A site spread along helices poses a chemical problem: a binder must cover exposed nonpolar side chains while accommodating the polar and charged groups between them. Here the target was a phasin family protein from a Gammaproteobacteria bacterium, and the starting design was an 80-residue minibinder that laid two helices against it. No experiment stands behind what follows, as both the structures and the effects on binding were computed.

Target: MFETVGRLNETNAQTFEKLTSVQMEIANLLFEGSTKQLQAWGNARDYSEILAAQSSLSEEYGRKFMDCAQQTLDVVTGARDAYTSLMEQNIEKATENFKRAAPTRAA

Starting design: SSNFAAAMMEKFDEAVDKAIEEIKKIAEASGGPGSQAFAAFLEKKAKQAKKFMKTFLQFFEETEEILEELEEEEKKRKRN

Predicted complex (target, then binder):
């Protein structure tokens, strides 16, 4: 019981660190992408050049944000898997304790 | 272009929401108050991250549309 709370706290701390890292990367990508847009807009001589740069940036940052979405999913599903595993261990321990208390009806 | 990224973002977000709902159920059933508070924190931060990424992708799409209109206008002036 207290062991489970302690392991959940460890899981929560690890999840917090991983999610914070992903969110910092998202913030970095927003800043980086905005800066590149301004540079491309300032360097272009006509709208065709701006559009080409914008399309390239859109594809690049679309991919980078999809990577961040995948990382967010990995972090959250990792936490879910850890929570599920700890719940399953608690059910196993409760089941074994019940069997010890009623050994004549073990199925 | 950015339509594919936006569509994939929605699918990832749905999967994240489902996983968070499972965490919340386990935290309510077997976790302490700290884990319940953490599950709420996860939900809030995931929604904030989604909002920022979706807004930025929408800004890219809208900007691209405006630039296409301006490029077409420029080409018309130069040809005719």
């Amino acid at each position: 019981m207290f062991e489970t709370v302690g392991r959940l706290n460890e899981t929560n701390a690890q999840t917090f660190e991983k999610l914070t890292s992903v969110q910092m990367e998202i913030a970095n990508l927003l800043f980086e992408g905005s800066t590149k847009q301004l540079q491309a807009w300032g360097n272009a001589r006509d709208y065709s050049e701006i559009l080409a740069a914008q399309s390239s940036l859109s594809e690049e940052y679309g991919r980078k944000f999809m990577d961040c979405a995948q990382q967010t999913l990995d972090v959250v599903t990792g936490a879910r898997d850890a929570y599920t595993s700890l719940m399953e261990q608690n059910i196993e321990k409760a089941t074994e304790n019940f069997k010890r208390a009623a050994p004549t009806r073990a199925a | 272009s950015s339509n594919f990224a936006a569509a994939m973002m929605e699918k990832f977000d749905e999967a994240v929401d489902k996983a968070i709902e499972e965490i919340k159920k386990i935290a309510e059933a077997s976790g302490g108050p700290g884990s319940q508070a953490f599950a709420a924190f996860l939900e809030k931060k995931a929604k904030q991250a989604k909002k920022f990424m979706k807004t930025f992708l929408q800004f890219f799409e809208e900007t691209e549309e405006i630039l296409e209109e301006l490029e077409e206008e420029e080409k018309k002036r130069k040809r005719n």

## Trial 1

Threonine in place of the binder's Ser35, with histidine in place of Phe56, gave a predicted loss of affinity. Ser35 had hydrogen-bonded to target Asn12, and Phe56 had rested against target Leu30, Gly33 and Phe65. The variant could not be placed reliably, but a polar imidazole plausibly suited that nonpolar patch less well.

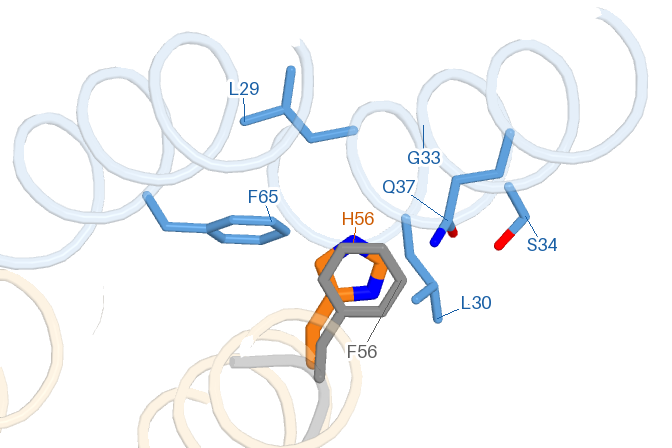
Histidine in place of Phe56 near target Leu30, Gly33 and Phe65, with the old side chain gray, the new one orange and target residues blue. Here and below, any dashes link polar atoms that lie close in one sampled model; some don't hold up in repeat predictions, and the text doesn't count them.

## Trial 2

Proline in place of Glu64 and aspartate in place of Glu71 were expected to reduce affinity. The glutamates had hydrogen-bonded to target Ser55 and Ser48, respectively. No dependable model of the complex emerged, though proline may have disturbed the second helix and aspartate has a shorter reach.

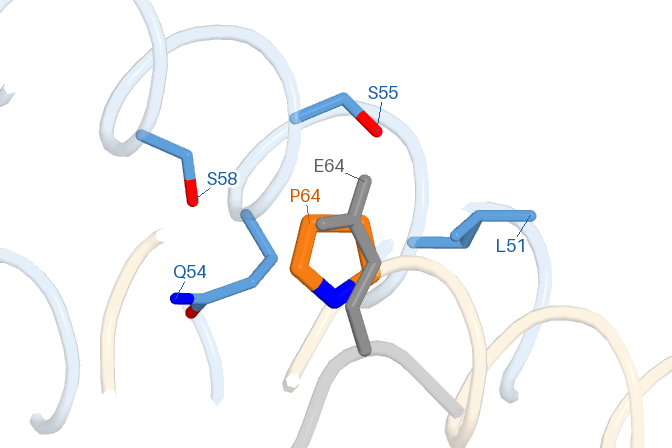
Proline in place of Glu64, near target Gln54, Ser55 and Ser58.

## Trial 3

With glutamate in place of Ala5, arginine in place of Ile26 and glycine in place of Ala27, the predicted loss was large. Ala5 had sat against target Gly62 and Met66, Ile26 against target Tyr83, Thr84 and Met87, while Ala27 only grazed that tyrosine. The new contacts were uncertain. Charges at two largely nonpolar spots, or a helix-loosening glycine, could have been responsible.

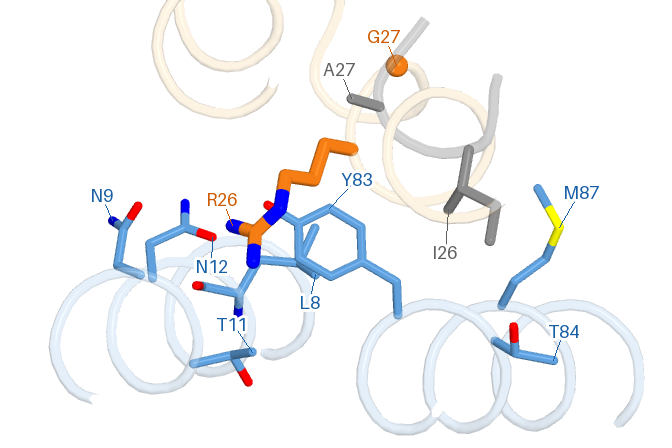
Arginine in place of Ile26 and glycine in place of Ala27, laid onto the earlier design's pose near target Tyr83, Thr84 and Met87.

## Trial 4

Isoleucine in place of both Thr63 and Glu74 was expected to reduce affinity sharply. Thr63 had met target Trp41 and Gln54, and Glu74 had touched target Tyr47 close to the like charge of target Asp46. Removing that repulsion might have seemed helpful, and without a trustworthy pose the loss went unexplained.

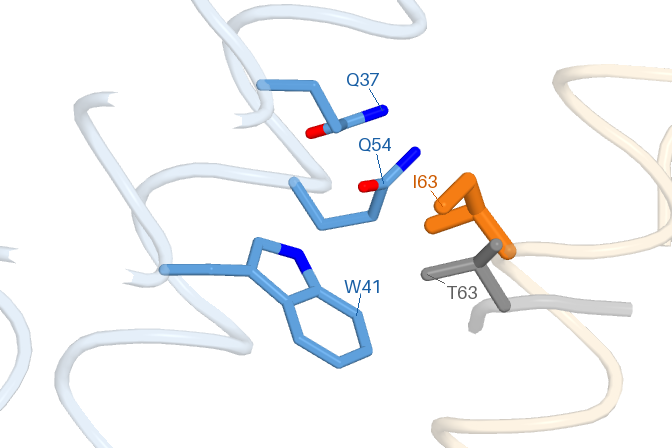
Isoleucine in place of Thr63, near target Gln37, Trp41 and Gln54.

## Trial 5

Threonine in place of Ser30, arginine in place of Phe38 and phenylalanine in place of Leu67 brought a large predicted loss. Ser30 had hardly reached the target, but Phe38 had covered target Asn12, Thr15 and Phe16, and Leu67 had met target Ile50, Leu51 and Gln54. The binding geometry became unclear; losing one ring and crowding in another were both possible causes.

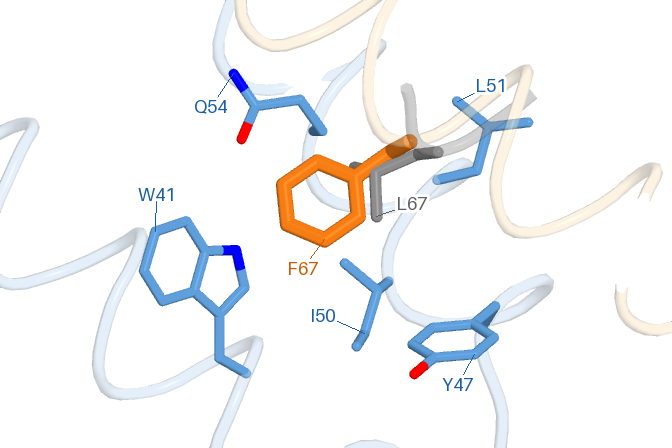
Phenylalanine in place of Leu67, near target Ile50, Leu51 and Gln54.

## Trial 6

Serine in place of Met8, threonine in place of Ser30 and arginine in place of Ser35 were together expected to reduce affinity. Met8 had lain against target Met66, a contact serine could hardly match, and arginine may have been too bulky between target Asn12 and Tyr83. No reliable pose was available to check either idea.

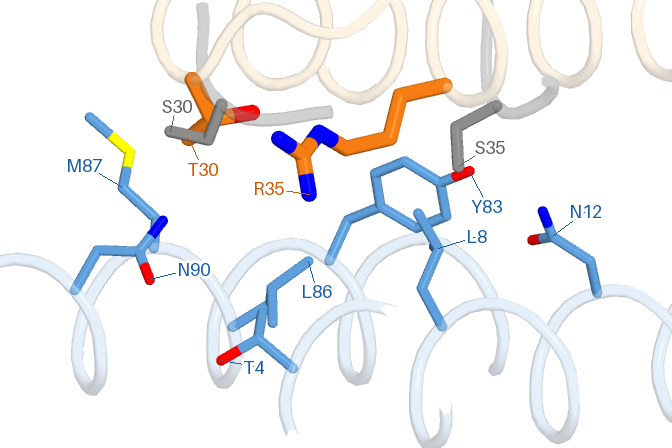
Arginine in place of Ser35 and threonine in place of Ser30, near target Asn12, Tyr83 and Met87.

## Trial 7

Glycine in place of Ala5, valine in place of Ile26 and tyrosine in place of Leu57 produced a predicted loss. The first two edits trimmed carbon from contacts with target Met66 and Met87, respectively, while the third added bulk where leucine had brushed target Gly62 and Phe65. With the placement in doubt, a poorer fit was only an inference.

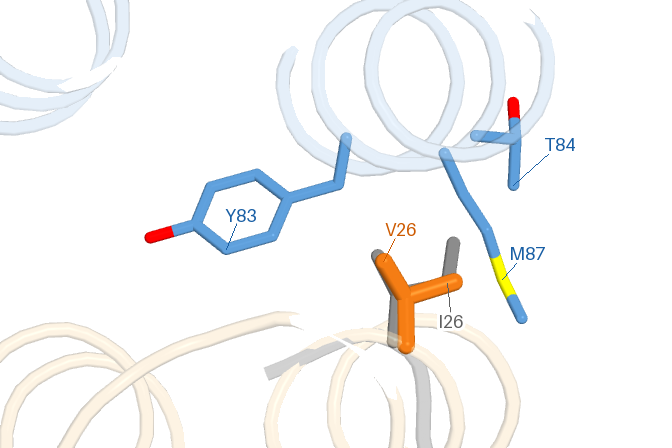
Valine in place of Ile26, near target Tyr83, Thr84 and Met87.

## Trial 8

For lysine in place of Ile26 and valine in place of Glu74, the predicted loss was large. The complex was again poorly defined. Lysine presumably suited target Tyr83 and Met87 less well than isoleucine had, but valine's effect beside target Tyr47 could not be separated out.

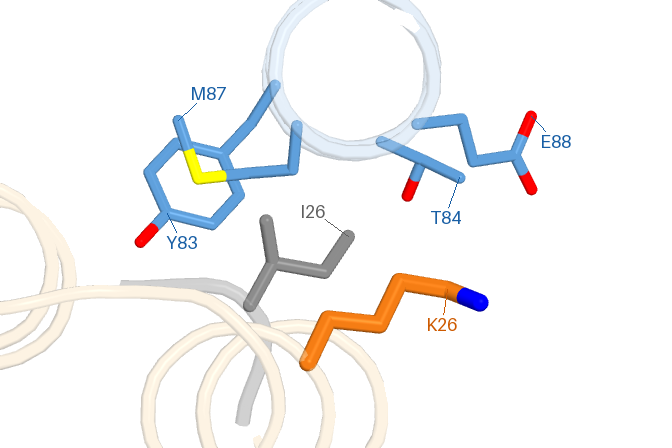
Lysine in place of Ile26, near target Tyr83, Met87 and Glu88.

## Trial 9

Glutamine in place of Glu64, paired with serine in place of Leu67, was expected to reduce affinity. No credible pose resulted. Glutamine could in principle still have hydrogen-bonded to target Ser55, though without a charge, while serine offered a hydroxyl to the nonpolar target residues Ile50 and Leu51.

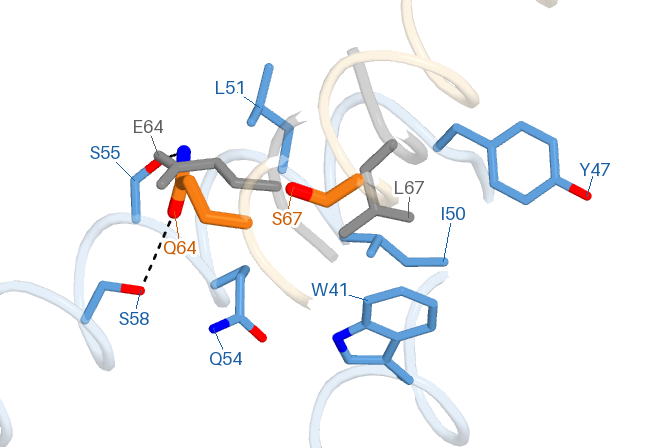
Serine in place of Leu67 and glutamine in place of Glu64, near target Ile50, Leu51 and Ser55.

## Trial 10

Lysine in place of Glu22, tyrosine in place of Phe38 and phenylalanine in place of Leu70 led to a large predicted loss. Glu22 had formed a salt bridge with target Arg80, which lysine would likely repel. The other edits added bulk near target Phe16 and Tyr47, and the uncertain model left the blame undivided.

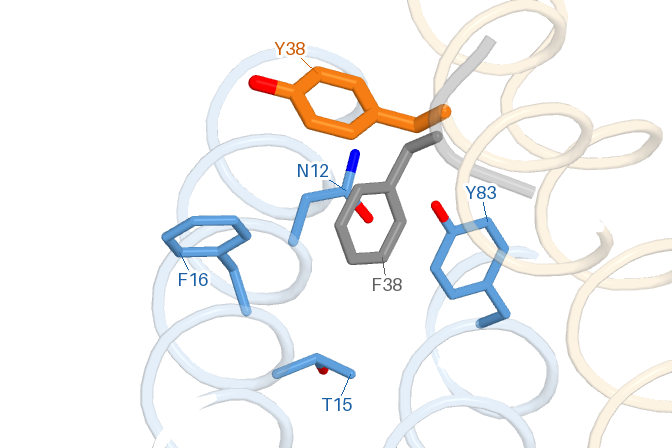
Tyrosine in place of Phe38, laid onto the earlier design's pose near target Asn12, Thr15 and Phe16.

## Trial 11

Phenylalanine in place of Ala5, histidine in place of Ile26 and methionine in place of Ala27 were expected to reduce affinity greatly. Larger side chains may have crowded target Gly62 and Tyr83, and histidine brought polarity to isoleucine's patch, but the new arrangement was unresolved. The starting design remained the best design so far.

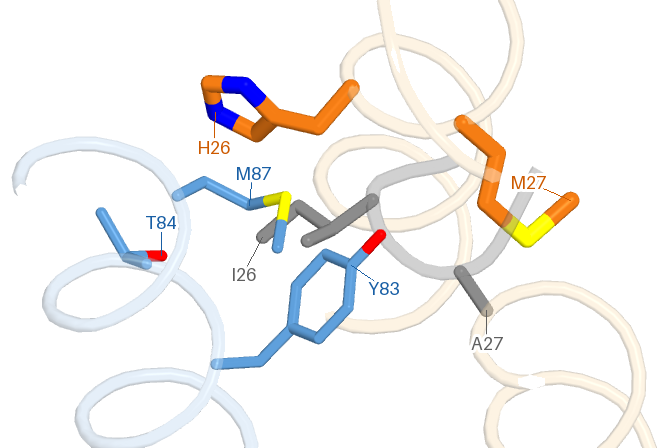
Histidine in place of Ile26 and methionine in place of Ala27, near target Tyr83, Thr84 and Met87.

## Trial 12

Proline in place of Phe4 and threonine in place of Val16 left predicted affinity about the same. Proline gave up the contact with target Met66, and threonine kept target Val76 but let go of Leu73. Other contacts shifted too, with the binder's Phe59 reaching target Gln37 as its Phe60 withdrew. The original contacts at positions 4 and 16 thus appeared partly dispensable, though neither edit was kept.

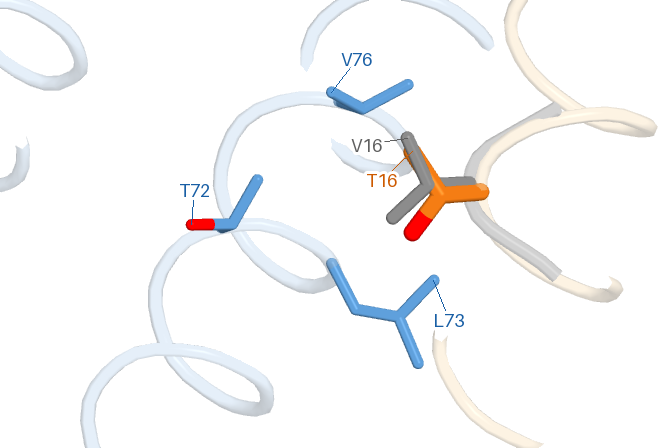
Threonine in place of Val16, near target Thr72, Leu73 and Val76.

## Trial 13

Threonine in place of Val16, this time with leucine in place of Glu71, gave a predicted gain. Threonine again touched only target Val76. Leucine sacrificed the hydrogen bond to target Ser48 but stayed against that residue and also reached target Tyr47. Covering that ring was a plausible benefit, although leucine was never tested alone. Both edits were carried forward.

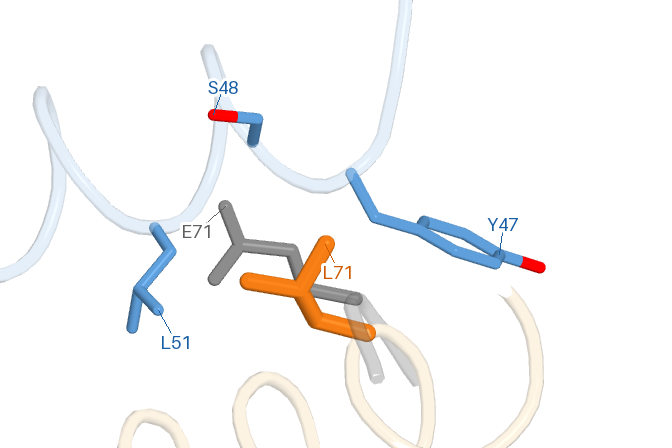
Leucine in place of Glu71, near target Tyr47, Ser48 and Leu51.

## Trial 14

Leucine in place of Met9, glutamate in place of Ala19 and aspartate in place of Glu22 were expected to enhance affinity over the best design so far. Leucine only skimmed target Phe65, Met66 and Ala69, where methionine had sat firmly. Glu19 reached target Thr77 and took over the salt bridge to target Arg80, while Asp22 stayed against that arginine. The binder's Ser35 also gained a hydrogen bond to target Tyr83. Flanking the arginine with acids may have outweighed the looser packing, and all three edits were kept.

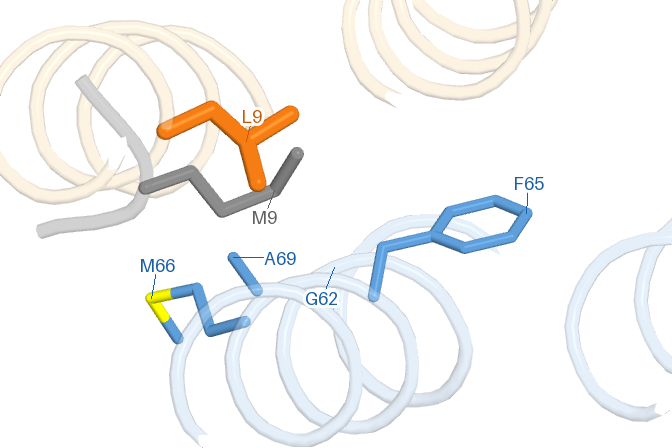
Leucine in place of Met9, near target Phe65, Met66 and Ala69.

## Trial 15

With leucine in place of Phe60 and alanine in place of Leu67 came a predicted gain. Position 60 traded contacts with target Gln37, Leu57 and Ser58 for a backbone hydrogen bond to target Gln54. Alanine lost that glutamine but retained target Ile50 and Leu51. The binder's Leu57 now met target Tyr61, and its Phe59 met target Gln37, suggesting that smaller side chains let the helix settle differently. Both edits joined the best design so far.

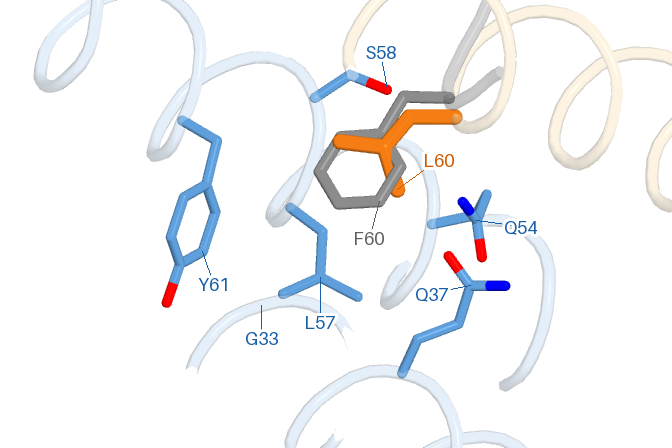
Leucine in place of Phe60, near target Gln37, Gln54, Leu57 and Ser58.

## Trial 16

Alanine in place of Ser35 and proline in place of Thr63 were expected to reduce affinity. Alanine still touched target Tyr83 but could not hydrogen-bond to it or to target Asn12. Proline kept target Trp41 and Gln54, yet contacts elsewhere with target Phe16, Tyr47 and Tyr61 disappeared. The missing hydroxyl or a strained helix could explain the result, and neither edit was kept.

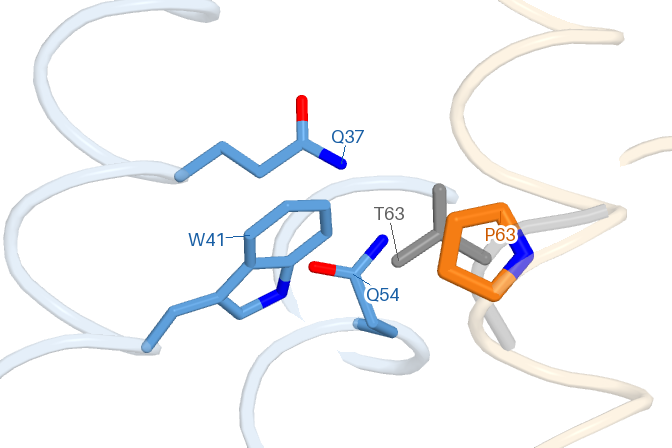
Proline in place of Thr63, near target Gln37, Trp41 and Gln54.

## What the predictions favor

The best design overall came from trial 15 and carried Leu9, Thr16, Glu19, Asp22, Leu60, Ala67 and Leu71. Its interface was modelled with confidence, and its predicted gain over the start was large.

Final design: SSNFAAAMLEKFDEATDKEIEDIKKIAEASGGPGSQAFAAFLEKKAKQAKKFMKTFLQFLEETEEIAEELLEEEKKRKRN

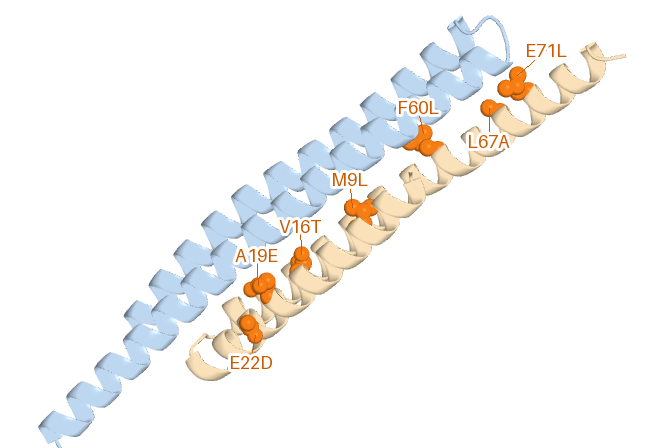
The whole final complex, with the target pale blue, the binder pale orange and side chains that differ from the start as orange spheres.

Since edits always came in groups, the preferences at single positions remained inferences. On the binder's first helix, the predictions favored a small Ala5 against target Gly62 and Met66, and nonpolar Phe12, Ile23 and Ile26 along the target stretch from Ala69 to Met87. They also favored acids at 19 and 22, both of which formed salt bridges with target Arg80 in the final model.

On the second helix, they favored the small hydroxyl of Ser35 between target Asn12 and Tyr83, Phe38 against target Phe16, Phe56 against target Leu30 and Phe65, and Glu64 hydrogen-bonding to target Ser55 and Ser58. Modest aliphatic side chains suited the rest: leucine at 60, alanine at 67 and leucine at 71, beside target Tyr47.

The choices to avoid were those that accompanied predicted losses: positive charge at 22, 26, 35 or 38, proline at 63 or 64, a bulky ring or a hydroxyl at 67, branched nonpolar residues at 74, and every replacement tried for Ala5, Ile26, Ser35 or Phe38.